Scientist: The target is a HypC/HybG/HupF family hydrogenase formation chaperone from Eubacteriales: MCVALPGTVISCDGDSAVVDFSGNRVRAKTGLVDVAPGDKVLVHAGCVLQKMREEEAVELERLFKELGDVG

The starting binder is an antibody Fv: VH: QVQLVQSGAEVKKPGASVKVSCKASGYTSKIYLINWMRQAPGQGLEWMGWILSFKGFKTYADKFQGRVTFTLDTSISTAYMELSRLRSDDTAVYYCARHEARKSPSDPIQDIWGQGTLVTVSS VL: DVVMTQSPLSLPVTLGQPASISCRSSQSLVNSNGLTSLHWYLQKPGQSPQLLIYLVSNRNSGVPDRFSGSGSGTDFTLKISRVEAEDVGVYYCMQLDLLSSTFGQGTKLEIK

The two are predicted to dock like this:
Amino acid sequence: MCVALPGTVISCDGDSAVVDFSGNRVRAKTGLVDVAPGDKVLVHAGCVLQKMREEEAVELERLFKELGDVG
Amino acid sequence: QVQLVQSGAEVKKPGASVKVSCKASGYTSKIYLINWMRQAPGQGLEWMGWILSFKGFKTYADKFQGRVTFTLDTSISTAYMELSRLRSDDTAVYYCARHEARKSPSDPIQDIWGQGTLVTVSS
Amino acid sequence: DVVMTQSPLSLPVTLGQPASISCRSSQSLVNSNGLTSLHWYLQKPGQSPQLLIYLVSNRNSGVPDRFSGSGSGTDFTLKISRVEAEDVGVYYCMQLDLLSSTFGQGTKLEIK
Repeated sequence: MCVALPGTVISCDGDSAVVDFSGNRVRAKTGLVDVAPGDKVLVHAGCVLQKMREEEAVELERLFKELGDVG
Repeated sequence: QVQLVQSGAEVKKPGASVKVSCKASGYTSKIYLINWMRQAPGQGLEWMGWILSFKGFKTYADKFQGRVTFTLDTSISTAYMELSRLRSDDTAVYYCARHEARKSPSDPIQDIWGQGTLVTVSS
Repeated sequence: DVVMTQSPLSLPVTLGQPASISCRSSQSLVNSNGLTSLHWYLQKPGQSPQLLIYLVSNRNSGVPDRFSGSGSGTDFTLKISRVEAEDVGVYYCMQLDLLSSTFGQGTKLEIK
């Protein structure tokens, strides 16, 4: 999967965070991005790329859900 | 309400490149996906890949990897597909299709296709 | 890669009679969210394809209720309860995911 996914930060632990993708939780590296629980983030290749504005994240999540491909 | 208009037909020689444009009008969403397909004469539809308006994320079908490039110019609401090192079997009608998320589940799905661009590759 | 197989490839139908088109995938189309990424398109003569049914069974806006989709897993069906002249064209099933997308071969529906 080469596509970035929008998710919600559940918890933070050092340089990583647990991110929720519609009920599926995975650990992602935060590295250069400061995140907090509740933040909407874009995750690619196991890394948080950036925070997202909530309206952008919601719209992207809806797009992928309509295509039937968001995990 | 929403319309995609593609650039006009092209005639190319083998080895050349072609760049097809796909301009949207009536759209207000910042988040959308552009699929690219083609259809050889008398044949079915073939998917080439997609580009996402968010951060320019994209995927190319394996068959076209290395020969195709998708770009977006959001300032003029235009997507581009460039196919290089053309061969005669690249002769086809090329389509763009735009998907954007509904604002409400009760709204119709936004799935709009361009009119197609005939690209003919002949010596 | 997912292979999408349609049958029949040619479908002559008498006006007013039902029609049924089958689509089978080489692997399950159910994603991790339980959604099934199977869609149906119609390409009328001389036109671009247009979306008829999304996510197996949902009619797009403006699609008459004589069109219905069903199926699960790997086996899917598009039905037209009473064929009208405007239904002529090529019907494609399509899976769409973020790794790849695949169309079936198409089913040409004609009035006999």

Where do they meet?

Colleague: Mainly along the target's C-terminal helix, which offers hydrophobic Leu60, Leu63, Phe64 and Leu67 among charged Glu59, Arg62 and Glu66. CDR-H2 also reaches a patch formed by Val3, Ala4, Leu42, Gln50 and Met52. Target residues have no prefix, while H: and L: mark the antibody's heavy and light chains, each numbered sequentially. All structures and outcomes here are computed, and none is confirmed by experiment.

Scientist: Each step is compared with the incumbent, the best design so far. What happens with H:Leu33→Trp and H:Phe57→Leu?

Colleague: The pair ranks about the same, so the start stays. In CDR-H1, H:Leu33 only grazes Leu63 and Leu67, whereas tryptophan packs against Phe64 and Asp69. In CDR-H2, the smaller H:Leu57 keeps the contact with Ala4 but loses Leu42. Gain and loss may cancel.

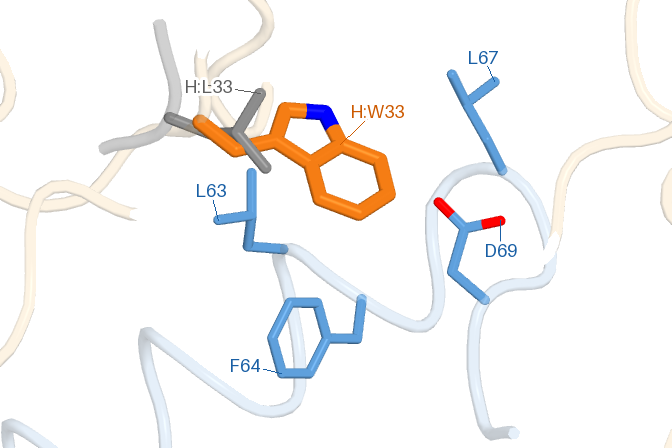
H:Leu33→Trp, with the old side chain gray, the new one orange, and target Leu63, Phe64, Leu67 and Asp69 blue. Throughout, dashed lines are the polar contacts of just the one model drawn; the text goes by what most predictions agree on, which may be fewer bonds.

Scientist: And H:Ile31→Leu, in CDR-H1?

Colleague: It is predicted to weaken binding. Isoleucine rests against Glu59 and Leu60, while the leucine variant cannot be placed reliably. Since the two are equal in size, isoleucine's branching near the backbone may suit this stretch of helix.

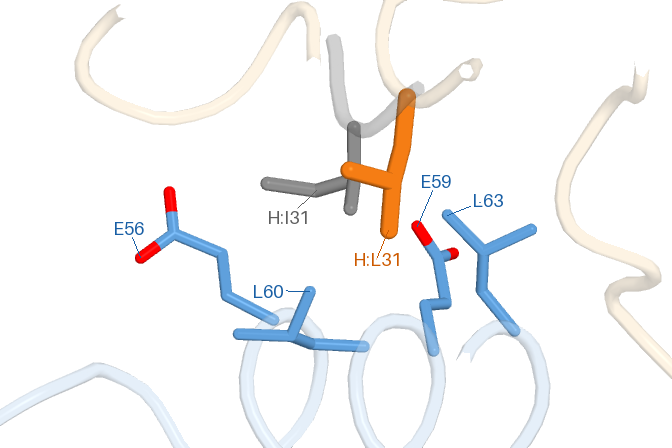
H:Ile31→Leu beside target Glu56, Glu59, Leu60 and Leu63.

Scientist: What about H:His99→Leu, H:Ala101→Ile and L:Ser32→Thr?

Colleague: Together they rank worse. In CDR-H3, H:Ala101 sits against Arg62 and Leu63, and H:His99 brushes Leu63 and Leu67. L:Ser32, in CDR-L1, just reaches Asn24. Isoleucine might crowd the helix, but the new arrangement is uncertain and no swap is isolated.

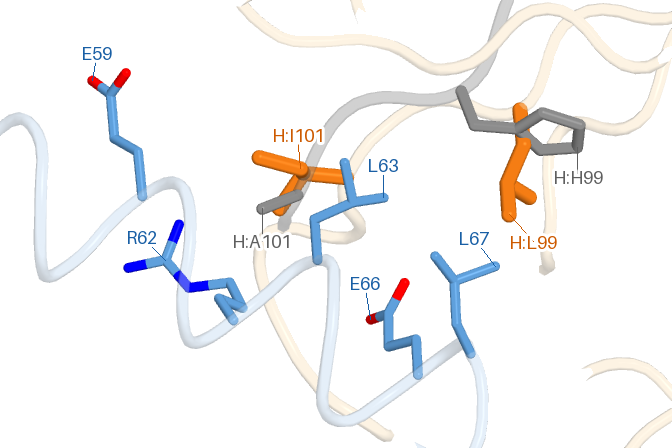
H:Ala101→Ile and H:His99→Leu with target Arg62, Leu63, Glu66 and Leu67.

Scientist: How do H:Tyr32→Leu and L:Ser37→Thr fare?

Colleague: The modelled interaction gets weaker. Both positions lie in their chain's first CDR, the tyrosine lightly touching Leu63 and the serine Leu67 and Gly68. With no dependable structure for the variant, those faint contacts don't explain the drop.

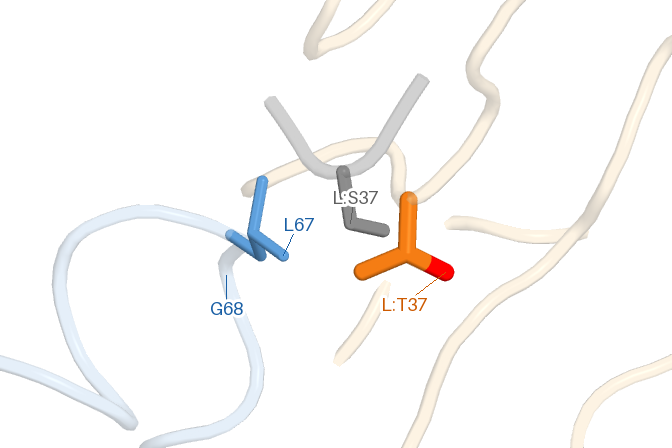
L:Ser37→Thr near target Leu67 and Gly68.

Scientist: Suppose we take H:Ala101→Phe with L:Ser32→Lys.

Colleague: That design is less likely to bind, by the model, and its position is unresolved. A phenyl ring may not fit where alanine's methyl meets Arg62 and Leu63, although the added charge at a position near Asn24 could also matter.

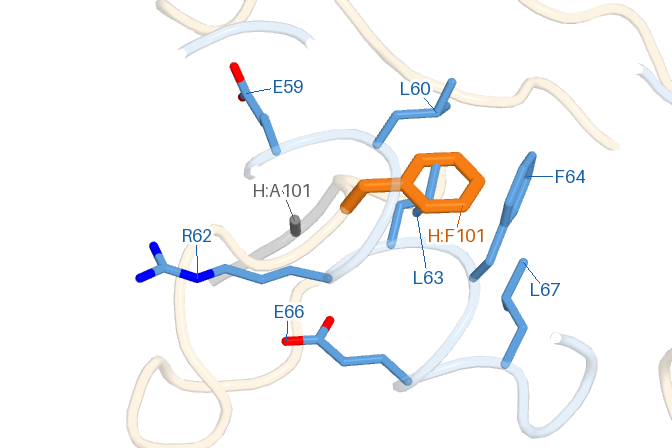
H:Ala101→Phe laid onto the earlier design's pose, with target Arg62, Leu63 and Glu66.

Scientist: What comes of H:Leu33→Ser and L:Asn33→Leu?

Colleague: They rank worse. Serine removes a hydrophobic group from beside Leu63 and Leu67, while L:Asn33 in CDR-L1 has no lasting target contact to lose. The variant's contacts are too uncertain to show which swap matters.

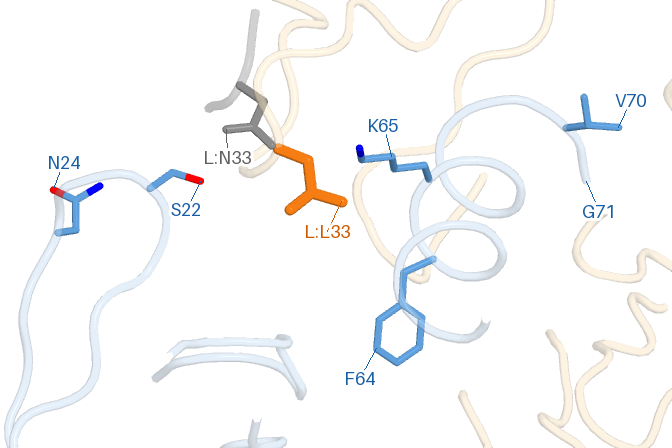
L:Asn33→Leu with target Ser22, Asn24, Phe64 and Lys65.

Scientist: And H:Ser29→Tyr, H:Phe54→Tyr and H:His99→Met together?

Colleague: Binding is predicted to weaken. In the incumbent, H:Ser29 hydrogen-bonds to Glu59, H:Phe54 covers Leu42, Met52 and Leu60, and H:His99 skims the helix. A bulky tyrosine might disrupt the serine's bond, but no clear binding geometry emerges to check that.

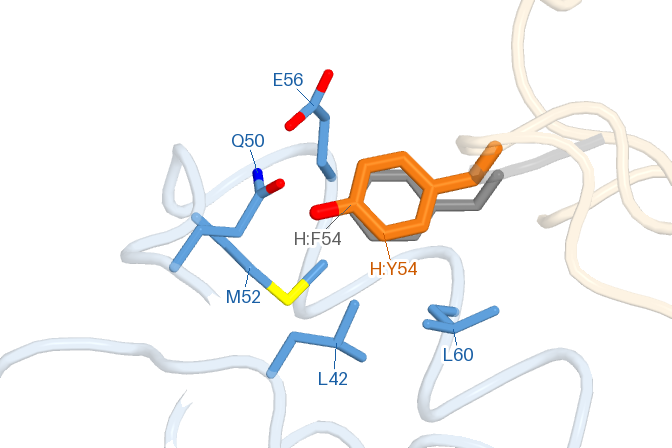
H:Phe54→Tyr superimposed on the earlier design's pose, with target Leu42, Gln50, Met52 and Leu60.

Scientist: What of H:Glu100→Lys, H:Ala101→Ile and L:Ser37→Tyr?

Colleague: This step ranks worse. It reverses a charge near Leu63 and Glu66 and enlarges two small residues by the helix, leaving the docking unclear. Every enlargement of H:Ala101 so far accompanies a loss, which suggests limited room, though other swaps are always present.

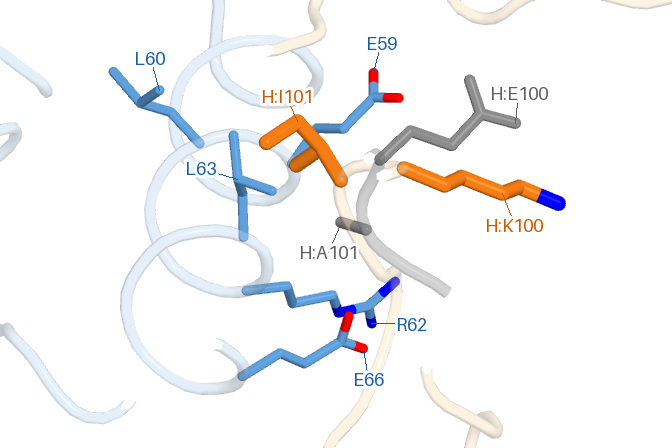
H:Ala101→Ile and H:Glu100→Lys laid onto the earlier design's pose, with target Arg62, Leu63 and Glu66.

Scientist: How about H:Ile31→Asn, L:Leu55→Asn and L:Leu96→Trp?

Colleague: By the model, that variant is less likely to bind. Polar asparagine replaces both the isoleucine on Glu59 and Leu60 and the CDR-L2 leucine bordering Glu66. In CDR-L3, tryptophan adds bulk where leucine meets Leu67. Any of these could disturb packing, but the new contacts are undetermined.

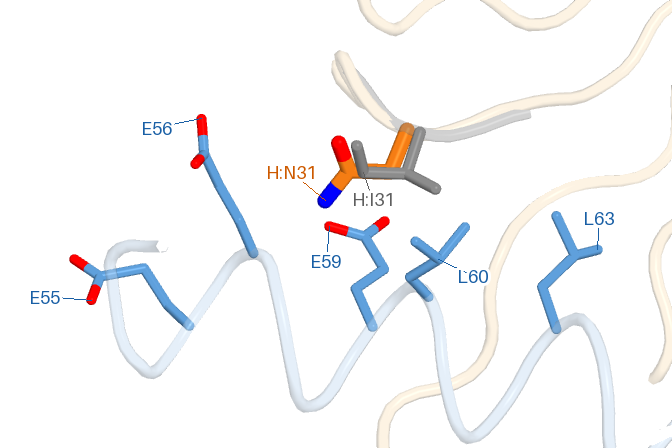
H:Ile31→Asn overlaid on the earlier design's pose, with target Glu56, Glu59 and Leu60.

Scientist: And L:Leu35→Lys with L:Leu55→Gly?

Colleague: The modelled interaction gets weaker, so the start remains the incumbent. These leucines lightly touch Lys65 and Glu66, respectively. A lysine in CDR-L1 might repel Lys65, and glycine might loosen CDR-L2, but both ideas lack a trustworthy structure.

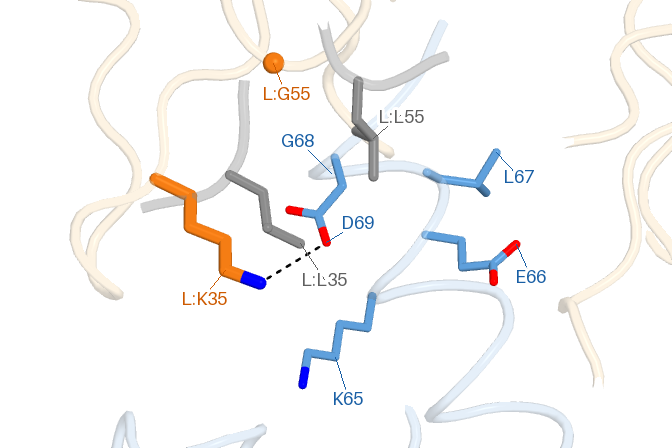
L:Leu35→Lys and L:Leu55→Gly with target Lys65 through Asp69.

Scientist: What do H:Leu52→Met and H:Phe57→Gln do in CDR-H2?

Colleague: They are predicted to strengthen binding, and both carry forward. H:Met52 keeps the contact with Phe64 and trades Leu60 for Leu63. H:Gln57 gives up Leu42 but lies against Val3 and Ala4 and hydrogen-bonds to the Ala4 backbone. An amide can satisfy a loop's backbone as a phenyl ring cannot, which may help, though the swaps are not separated here.

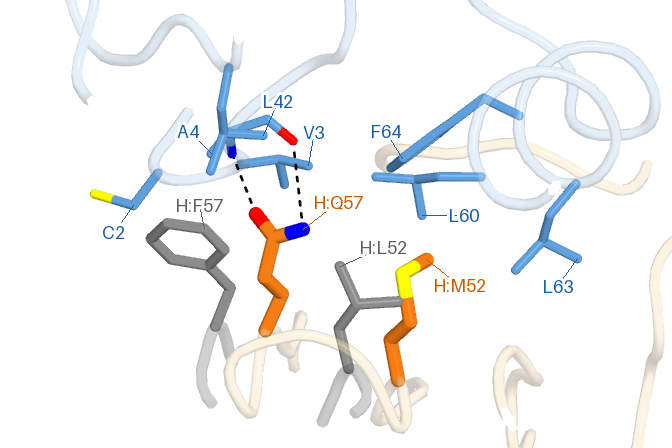
H:Leu52→Met and H:Phe57→Gln with target Val3, Ala4, Leu42, Leu60, Leu63 and Phe64.

Scientist: On that incumbent, what does H:His99→Tyr do?

Colleague: It ranks better and is kept. In this background histidine already contacts Leu63 and hydrogen-bonds to Glu66. Tyrosine does both and also packs against Glu66, so its larger ring plausibly fills the space better while keeping a polar tip. H:Ile31 and H:Leu33 gain contact with Leu63, although H:Ser29 loses its bond to Glu59.

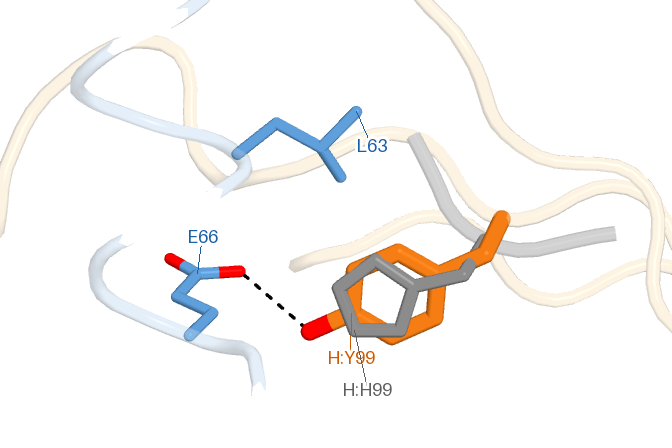
H:His99→Tyr beside target Leu63 and Glu66.

Scientist: What about H:Phe54→Tyr alone?

Colleague: Predicted binding is essentially unchanged, and the incumbent stays. The ring still covers Leu42, Met52, Glu56 and Leu60, and its hydroxyl adds a hydrogen bond to Gln50. That bond may only repay the cost of taking the hydroxyl out of water.

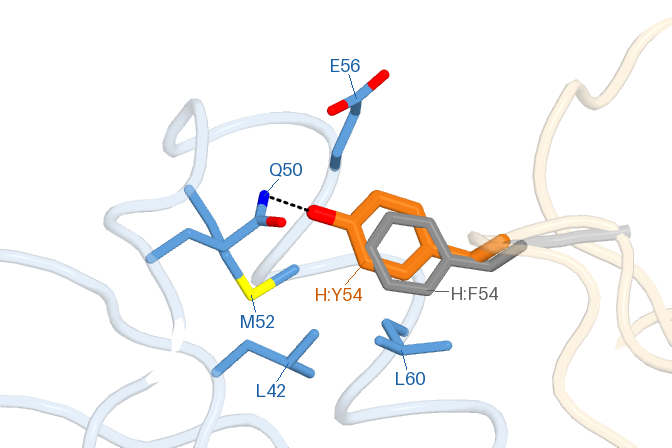
H:Phe54→Tyr among target Leu42, Gln50, Met52, Glu56 and Leu60.

Scientist: And H:Arg102→Met, H:Ile109→Arg and L:Ser37→Asp?

Colleague: That combination ranks far worse. In CDR-H3, H:Met102 keeps the backbone hydrogen bond to Glu66 but loses arginine's salt bridge and packing there. H:Arg109 forms its own bridge to Glu66, evidently without rescuing the design. L:Asp37 loses serine's bond to the Glu66 backbone and brings a negative charge near that acid. A disturbed grip on Glu66 is a likely cause, but no single swap can be blamed.

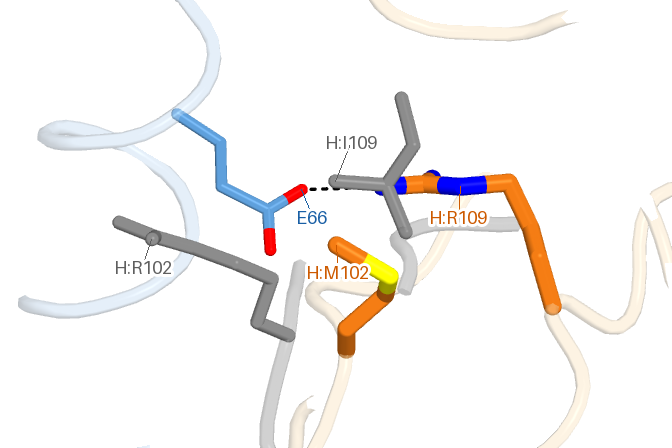
H:Arg102→Met and H:Ile109→Arg with target Glu66.

Scientist: How do H:Met52→Leu, H:Phe54→Tyr and H:Lys55→Ala compare?

Colleague: The modelled interaction gets stronger, and all three enter the incumbent. H:Leu52 returns from Leu63 to Leu60, retaining Phe64. H:Ala55 gives up lysine's hydrogen bond to Gln50, and H:Tyr54 now bonds to that residue while losing Leu60. The bond between H:Ser29 and Glu59 also returns. Since tyrosine alone makes little difference, the gain presumably comes from the other swaps or from their interplay with it.

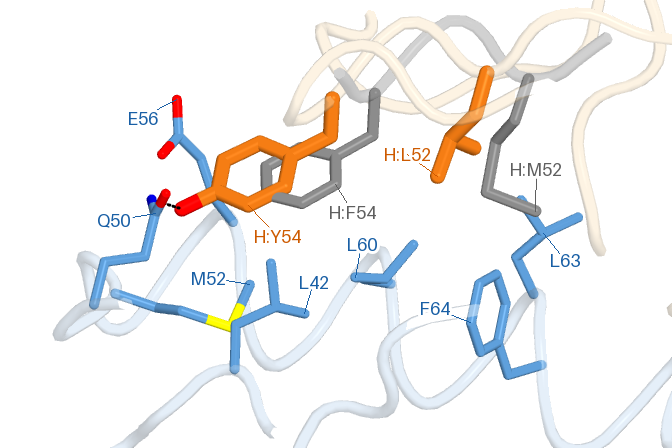
H:Phe54→Tyr and H:Met52→Leu with target Leu42, Gln50, Met52, Leu60 and Phe64.

Scientist: What happens with L:Asn31→Trp, in CDR-L1?

Colleague: The result is less likely to bind, by the model. Asparagine hydrogen-bonds to the backbone of Lys65, Glu66 and Leu67, apparently capping the end of the helix. Tryptophan lies against Gly68 and Asp69 but makes none of those bonds, and its extra surface seems a poor substitute.

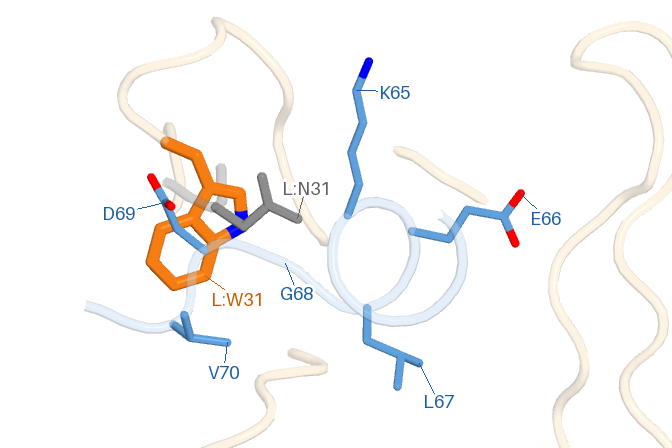
L:Asn31→Trp alongside target Lys65 through Val70.

Scientist: And L:Ser100→Gly, in CDR-L3?

Colleague: It ranks about level and is not kept. Neither residue makes a persistent contact with the target, which fits the lack of change.

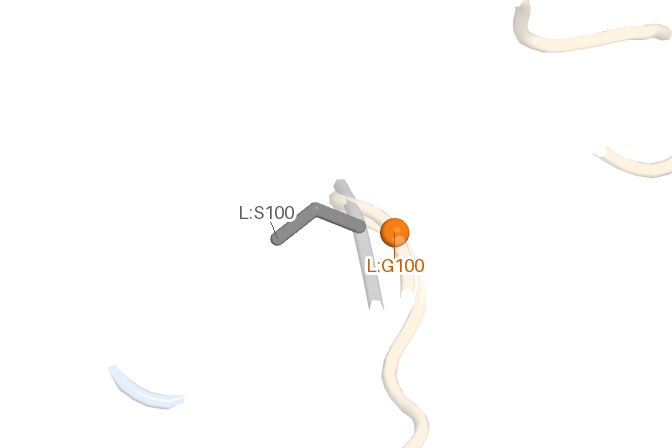
L:Ser100→Gly, with no target residue close enough to draw.

Scientist: What about H:Ile31→Val with H:Ile109→Pro?

Colleague: The pair is predicted to weaken binding. Valine still touches Glu56, Glu59 and Leu60, but the backbone hydrogen bond to Glu59 disappears. Proline, like the isoleucine it replaces, hardly reaches Glu66, yet it could reshape CDR-H3. H:Tyr99 and L:Asn31 also lose packing against Leu67. Either swap could be responsible.

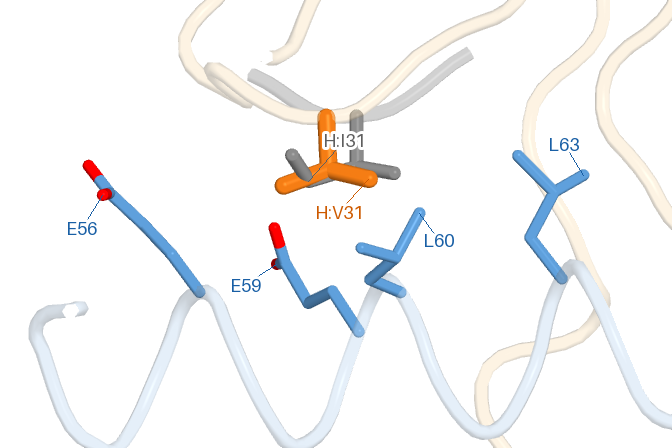
H:Ile31→Val with target Glu56, Glu59, Leu60 and Leu63.

Scientist: Which design ranks best overall?

Colleague: The one that differs from the start by H:Phe54→Tyr, H:Lys55→Ala, H:Phe57→Gln and H:His99→Tyr. It ranks far better than the start, with moderate confidence in its predicted interface: VH: QVQLVQSGAEVKKPGASVKVSCKASGYTSKIYLINWMRQAPGQGLEWMGWILSYAGQKTYADKFQGRVTFTLDTSISTAYMELSRLRSDDTAVYYCARYEARKSPSDPIQDIWGQGTLVTVSS VL: DVVMTQSPLSLPVTLGQPASISCRSSQSLVNSNGLTSLHWYLQKPGQSPQLLIYLVSNRNSGVPDRFSGSGSGTDFTLKISRVEAEDVGVYYCMQLDLLSSTFGQGTKLEIK

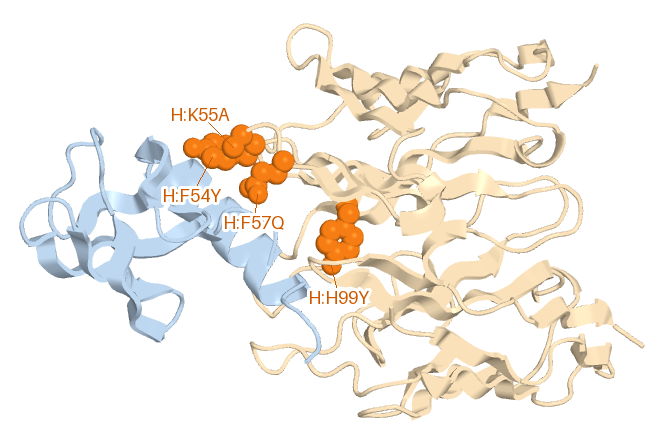
The whole final complex, with the target pale blue, the binder pale orange and side chains that differ from the start as orange spheres.

Scientist: So what does this target want from a binder?

Colleague: The predictions favor hydrophobic cover along the helix, with well-placed polar partners around it. H:Ile31 and H:Leu52 cover Leu60, H:Leu52 and L:Leu98 meet Phe64, and H:Leu33, L:Leu96 and L:Leu98 surround Leu67. Glu66 appears to be an anchor, held by a salt bridge from H:Arg102 and a hydrogen bond from H:Tyr99, the one swap that improves the ranking on its own.

At the helix end, they favor a small amide, L:Asn31, that can bond to the backbone. On the neighboring patch, they favor H:Gln57 bonding to the Ala4 backbone and H:Tyr54 reaching Gln50 beside a small H:Ala55, though that support comes from combined swaps.

They argue most directly against leucine in place of H:Ile31 and tryptophan in place of L:Asn31. More tentatively, they argue against enlarging H:Ala101, rearranging the charges around Glu66, or making the hydrophobic residues along the helix polar.